# Mutating a nanobody against a ribbon-helix-helix protein

The target is a CopG-like ribbon-helix-helix domain-containing protein from Oscillatoriales.

Target sequence: MYEVNSQLPNLPAKNLKRVTSYVPPNAYNVLEDWAKQEDRTVSNLVSRIVSEAVDAYLAKKTTEDEPSSN

Starting nanobody, numbered sequentially along the chain: EVQLVESGGGLVQPGGSLRLSCAASGRTNDISIMAWFRQAPGQEREFVAGIFVILKIVLYADSVRGRFTNSRDNSKNTLYLQMNSLRAEDTAVYYCAALVRSFGTPVRAASAYDYWGQGTLVTVSS

Computed backbone of the complex, before any changes:
């Protein structure tokens, strides 16, 4: 059963977009164990991984465009 | 709600070292980034270092890269800043900050962060 959610009463869905992907079974097993250790659902863990990766990509892209001074 | 408590500030000679700690408590599972900012008198708060909680990616301001090391102890929800080769210009109040909302966020900007500690003073004698 699926629903068309065009009539949501509040705003939380407005800020989120669904991403669908498949991973190999061994990767999924690791995600399950990882999520359990952090007391998260797999869906929540994957959302956090993707969000951090995107933000890190954006932050490092800015740093990589500047001359290295280290 | 998240509470942040900094410690480890103090007086140190140029070239010396200090280690700052930031203990996080409350709803810490929602934290995406923990970061250090600093503020010298008459200046705006500036980004020093940050760490992404899940992926453990660390970001540094150019002025501290190579001298400061940011790390986090997952078991204690504690963020550390190891400061080596300290200089007079590192004198500031150091703040711990946490970002709960994530994605497309300008993580080097103080306005992006949701929770802040009270700060710990670091003085490098000139």

All structures and binding outcomes here are computed predictions rather than measurements.

## CDR contacts from target R48 to A59

Step 1 applies I31L/L59T to the starting design. Binder I31, in CDR1, hydrogen bonds through its backbone to target R48, and binder L59, in CDR2, rests against target A59. The pair ranks worse. The model cannot place this nanobody reliably, so there are no new contacts to read. Threonine may cover the alanine less well than leucine, but either mutation could be responsible.

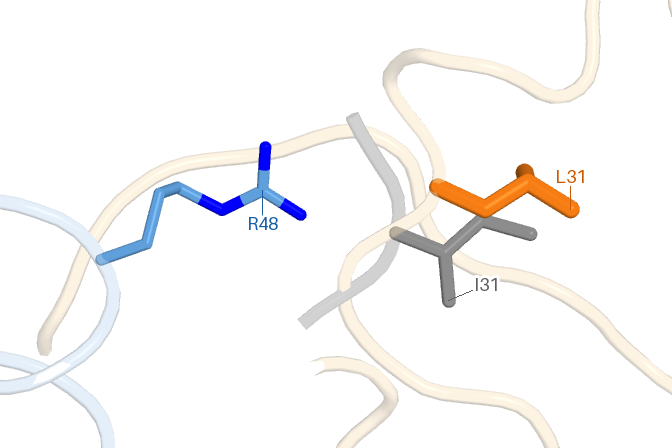
I31L beside target R48, with the old side chain gray, the new one orange and target residues blue. These views use one predicted model apiece and draw its polar contacts as dashes; a bond that most other predictions lack is treated as absent in the text.

Step 2 tries S32K/L55Q. Binder S32, in CDR1, grazes target R48 and E52, while binder L55, in CDR2, lies against target E52 and A53 and makes a backbone hydrogen bond to E52. This design ranks worse than the start. Its placement is again uncertain. Lysine near the target's arginine could be unfavorable, as could polar glutamine in place of leucine, and the two effects cannot be separated.

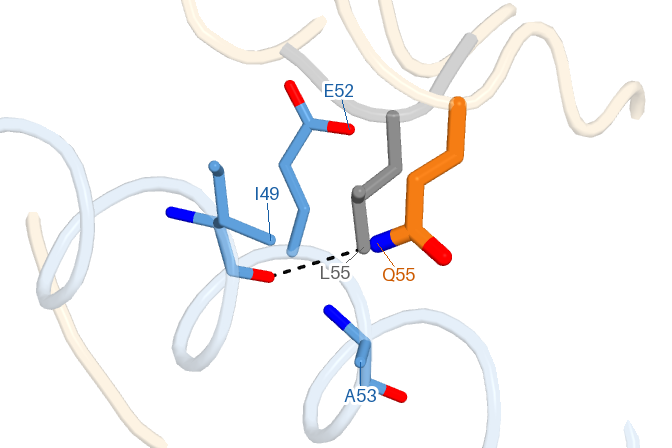
L55Q with target I49, E52 and A53.

Step 3 changes the same two binder residues, the lightly engaged serine and the leucine against the helix, with S32A/L55V. The ranking is essentially unchanged, and the start remains the running best. Binder A32 is as peripheral as serine, V55 meets target I49 and E52 and keeps the backbone bond, and N29 adds a hydrogen bond to target R40. A shorter nonpolar side chain seems acceptable at 55.

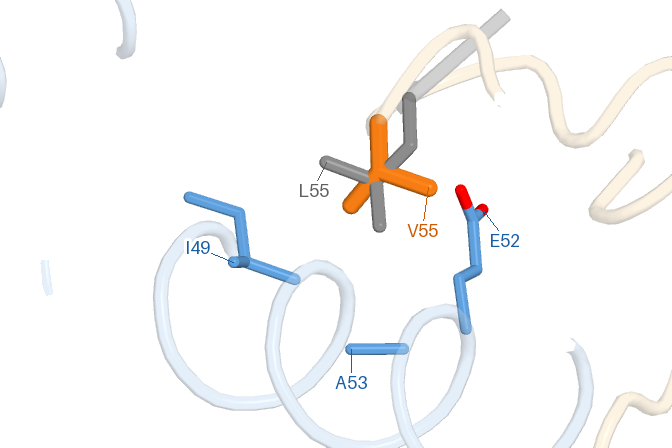
L55V with target I49, E52 and A53.

Step 4 is S102K in CDR3, where the binder's serine just reaches target S51 and D55. The design ranks level with the start and is set aside. Lysine could in principle pair with the target's aspartate, but it only brushes D55, which probably explains why the added charge brings nothing.

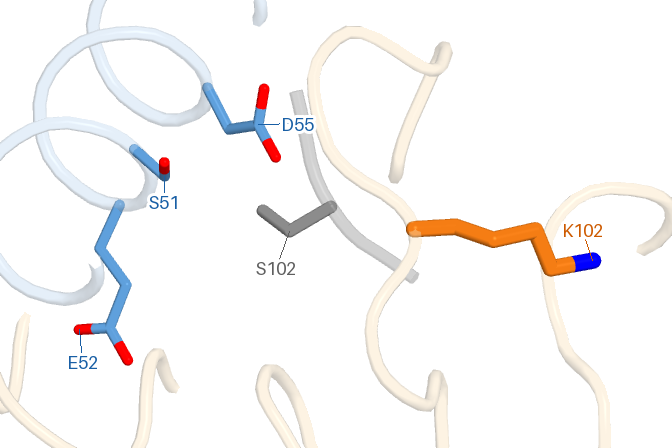
S102K near target S51, E52 and D55.

Step 5, L55G, removes the binder side chain that lies against target E52 and A53. The result ranks worse. No dependable bound arrangement emerges. Glycine offers no side chain and makes the backbone more flexible, so it may loosen the turn that hydrogen bonds to target E52.

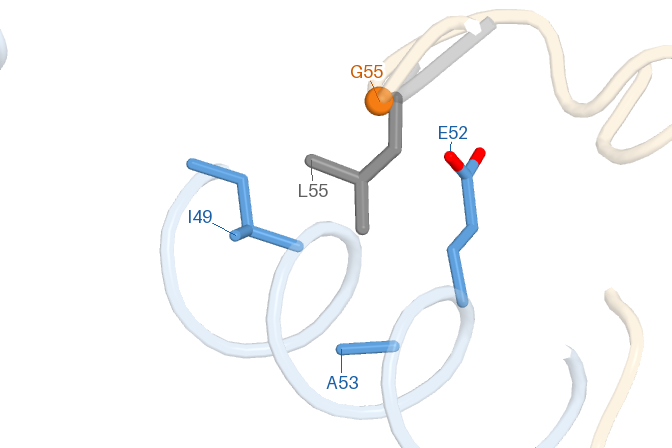
L55G with target I49, E52 and A53.

Step 6 makes D30S in CDR1, where the binder's aspartate has only a glancing contact with target R48. There is no real change in rank, and the mutation is not kept. Serine skims R48 in the same way. The aspartate has no salt bridge in this design, so losing its charge apparently costs little.

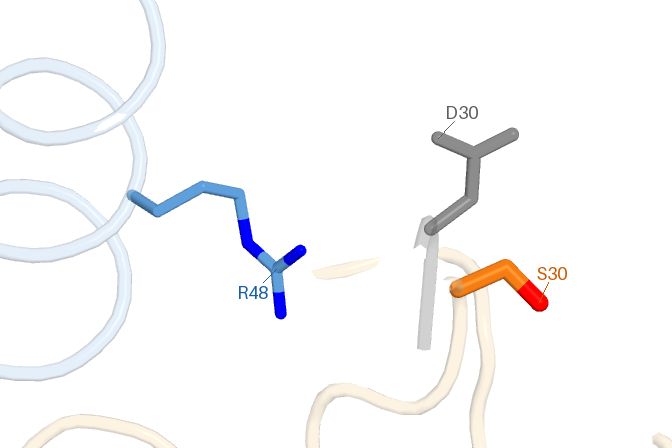
D30S beside target R48.

Step 7 tests L55A, shortening the binder leucine that covers target E52 and A53. It ranks alongside the start, which stays the running best. Binder A55 gives up the side-chain packing but holds the backbone bond to target E52, and binder I57 now contacts target A53. Set beside glycine and valine, this suggests that the shape of the backbone matters more here than the bulk of leucine.

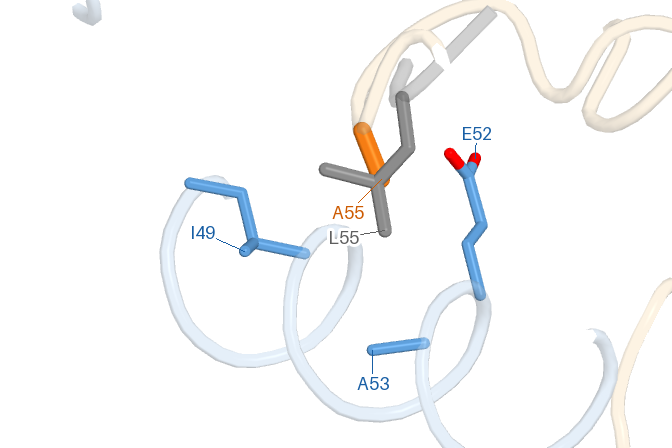
L55A with target I49, E52 and A53.

## Around target W34 and the R40 loop

Step 8 introduces I54T in CDR2. The binder's isoleucine sits against target W34 and E52, with a backbone hydrogen bond to E52. The mutant ranks better and becomes the running best. Binder T54 keeps the W34 contact and the backbone bond while adding hydrogen bonds to target R48 and E52, and binder N29 gains one to target R40. Threonine likely suits this mixed site because it is branched like isoleucine but offers a hydroxyl to the charged neighbors.

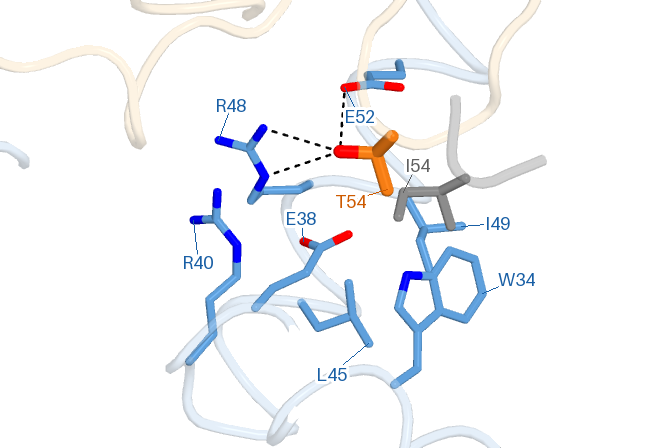
I54T among target W34, E38, R40, L45, R48, I49 and E52.

Step 9 adds N29F/F103H. Binder N29, in CDR1, hydrogen bonds to target R40 through both backbone and side chain, and binder F103, in CDR3, now only skirts target S51 and D55. Together the mutations rank better, and both are carried forward with I54T. Binder F29 retains the backbone bond and lays its ring against target D39 and R40, while H103 makes faint contact with target L16 and D55. The new packing is a plausible source of the gain, although this step cannot divide the credit.

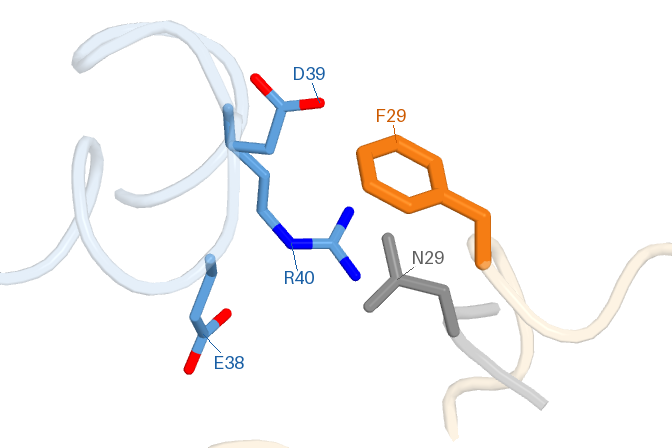
N29F at the target's E38, D39 and R40.

## The helix face around target E52 and D55

Step 10 is S32P, replacing the binder serine at the edge of target R48 and E52. It ranks worse than the running best. Binder P32 does press against target E52, but the nanobody settles in a different position. Since alanine is tolerated here in step 3, the likely trouble is proline's constraint on the CDR1 backbone.

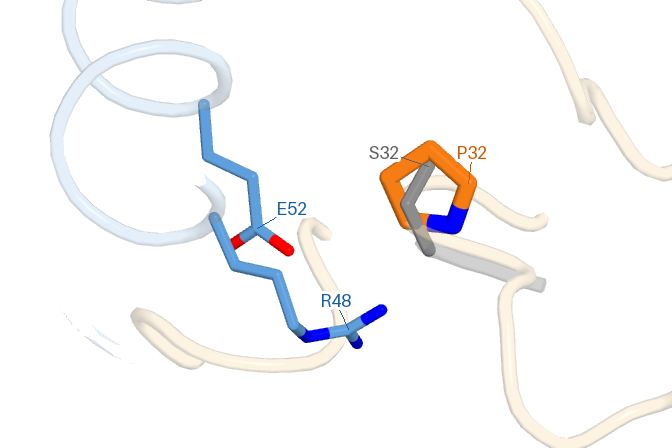
S32P with target R48 and E52.

Step 11 replaces that same loosely contacting serine with a larger residue, S32Y. This ranks better, and the running best now includes it. Binder Y32 lies along target S51, E52 and D55, hydrogen bonding to the backbone of the first two and to the aspartate. Binder V53 also gains a backbone bond to target E52. Tyrosine appears to bridge a gap that serine leaves open, supplying both a broad ring and a polar tip.

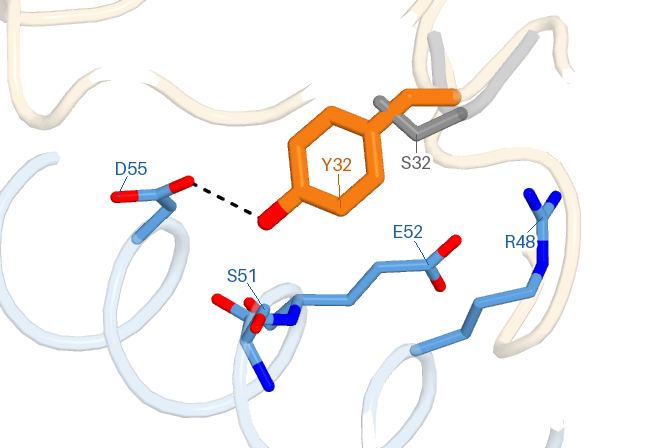
S32Y with target R48, S51, E52 and D55.

Step 12 makes D30M. In the current running best, binder D30 forms a salt bridge with target R40. The substitution ranks worse. Methionine merely grazes target R48, binder F29 loses its packing against target D39 and R40, and the bond from binder V53 to target E52 disappears. The contrast with D30S probably reflects the changed background: the aspartate now has a charged partner and may help hold the neighboring ring in place.

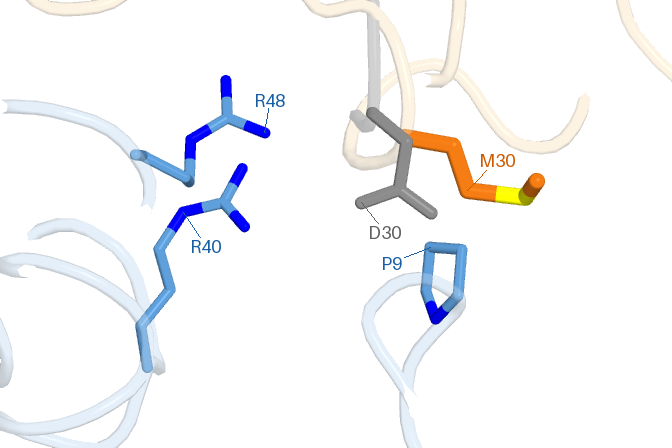
D30M with target P9, R40 and R48.

Step 13 tries F52R in CDR2, where the binder's phenylalanine covers target E52, D55 and A56. The design ranks far worse. Binder R52 contacts target D55 and A56 but forms no salt bridge, and the nanobody moves on the target. Binder D30 loses its salt bridge, and Y32 loses both bonds to the target backbone. New packing of binder Y32 against target R48, and of T54 against target E52, does not compensate. Despite the nearby acids, this spot seems to need a flat nonpolar surface.

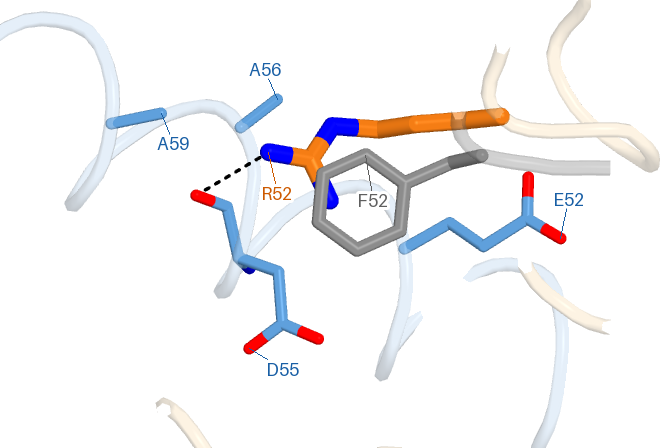
F52R with target E52, D55, A56 and A59.

## CDR2 and the neighboring loops

Step 14 is V58I, at a binder CDR2 position with no persistent target contact. The rank holds about steady, so valine stays. Isoleucine finds no lasting partner either, which fits the neutral result. Binder R108 picks up a hydrogen bond to target T63 without evident benefit.

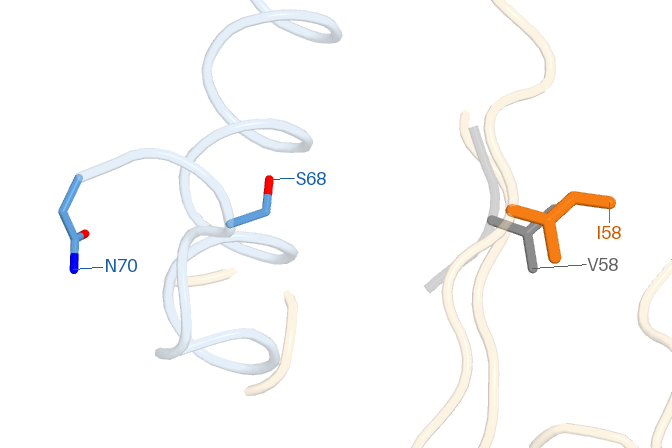
V58I with target S68 and N70.

Step 15 tests T54F. The binder's threonine touches target W34 and hydrogen bonds to target R48 and, through its backbone, to E52. The ranking is far worse. Binder F54 keeps the backbone bond and contacts a broad patch of target W34, E38, R40, L45 and R48, but the hydrogen bond to R48 is gone. So are the D30 salt bridge, the contact of binder F29 with target D39, and the bond from binder V53 to target E52. The ring probably crowds the site and disturbs its neighbors, so touching more residues does not make a better interface.

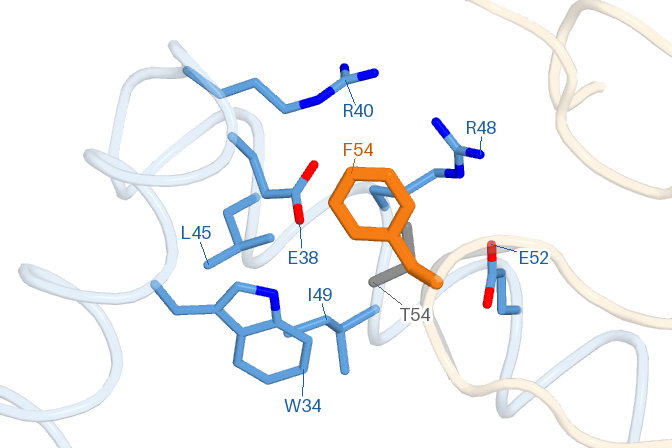
T54F among target W34, E38, R40, L45, R48, I49 and E52.

Step 16 combines F52Y/S102D. Binder F52 spans target E52, D55 and A56, and binder S102 by now hydrogen bonds to target D55. This combination ranks far worse than the running best. Binder Y52 no longer reaches target A56, and D102 has no stable contact. Binder V53 loses its bond to target E52, and V107 comes away from target D55. Repulsion between the two aspartates is plausible, as is a poor fit for the added hydroxyl, but neither mutation is tested alone.

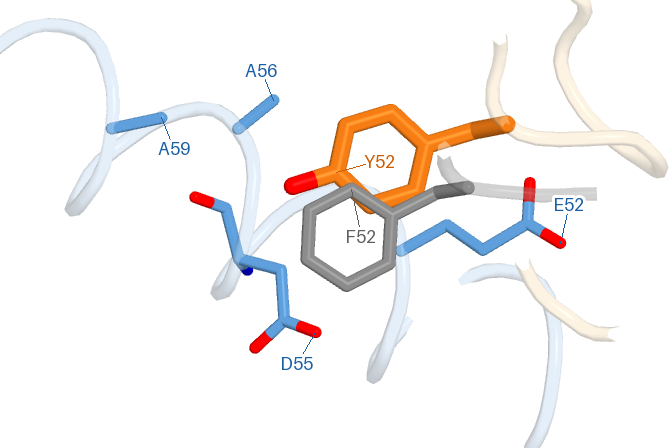
F52Y with target E52, D55, A56 and A59.

Step 17, F29S, removes the binder ring that lies against target D39 and R40. Serine ranks worse. The backbone bond to R40 survives, but the packing goes, along with binder D30's salt bridge. This single mutation supports a real role for F29, and together with D30M it suggests that the two binder residues stabilize each other at target R40.

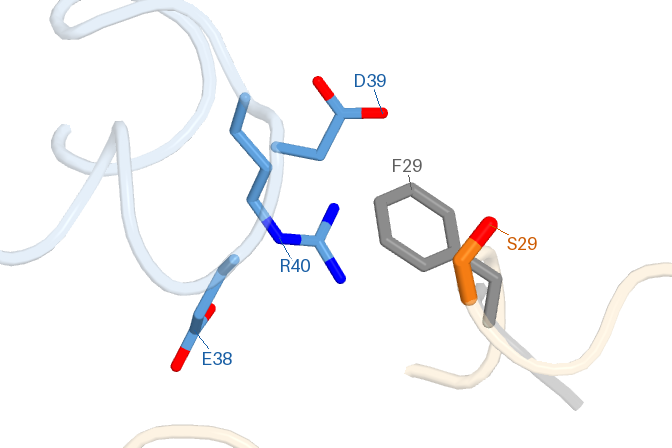
F29S at the target's E38, D39 and R40.

Step 18 makes I51Q in CDR2, where the binder's isoleucine has no consistent contact with the target. The design ranks neither better nor worse and is not adopted. Glutamine also stays out of the interface, so this position seems to have little direct part in recognition.

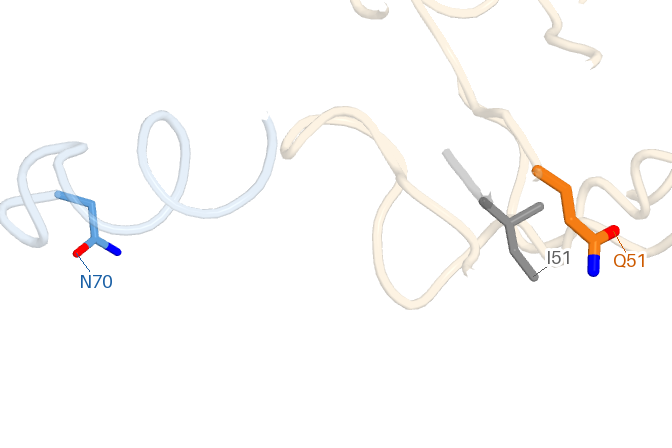
I51Q with target N70.

Step 19 applies F29L/L55R. Binder F29 rests against target D39 and R40, and binder L55 against target I49, E52 and A53, each with a backbone hydrogen bond. The double mutant ranks far worse. Both backbone bonds remain, but L29 loses the ring's packing, R55 no longer contacts target A53, and the nanobody is repositioned. The D30 salt bridge and the V53 bond also vanish. Leucine may be a poor substitute for the ring, and arginine may suit the partly nonpolar patch badly, but their shares are unknown.

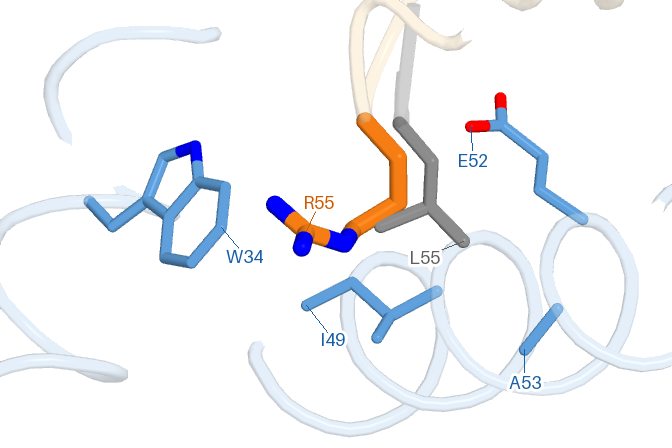
L55R with target W34, I49, E52 and A53.

## What this target wants from a binder

The best design overall is the one from step 11, carrying N29F/S32Y/I54T/F103H. It ranks far better than the start, and its predicted interface is moderately confident.

Final sequence: EVQLVESGGGLVQPGGSLRLSCAASGRTFDIYIMAWFRQAPGQEREFVAGIFVTLKIVLYADSVRGRFTNSRDNSKNTLYLQMNSLRAEDTAVYYCAALVRSHGTPVRAASAYDYWGQGTLVTVSS

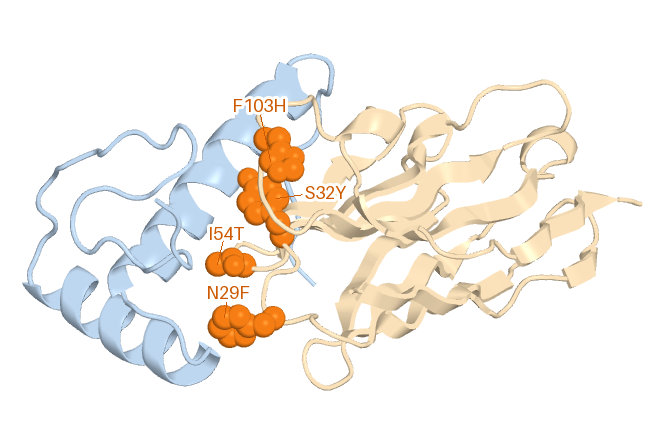
The whole final complex, with the target pale blue, the binder pale orange and side chains that differ from the start as orange spheres.

The predictions favor a binder that holds both the target's helix from R48 to A59 and its loop at D39 and R40. On the helix, target E52 is central, taking backbone hydrogen bonds from binder positions 53, 54 and 55. Binder 32 does best as tyrosine, reaching target S51, E52 and D55, and binder 52 as phenylalanine, covering E52, D55 and A56. Binder 54 favors threonine, small enough to fit beside target W34 and able to hydrogen bond to R48. Binder 55 accepts leucine, valine or alanine.

At the loop, the predictions favor an aromatic ring at binder 29 next to an aspartate at 30 that pairs with target R40. Binder I31, I57, L59, S102, V107 and R108 supply further contacts whose individual worth is less clear, and the contribution of H103 is unresolved.

The changes to avoid are proline at binder 32, arginine at 52, a bulky ring at 54, glycine at 55, and loss of either the ring at 29 or the established salt bridge at 30. Long polar residues at 55, tyrosine at 52 and aspartate at 102 are suspect, though each appears only in a double mutant. Adding positive charge near the target's acidic residues brings no predicted gain in these steps, whereas side chains that fit closely and preserve their neighbors' hydrogen bonds fare best.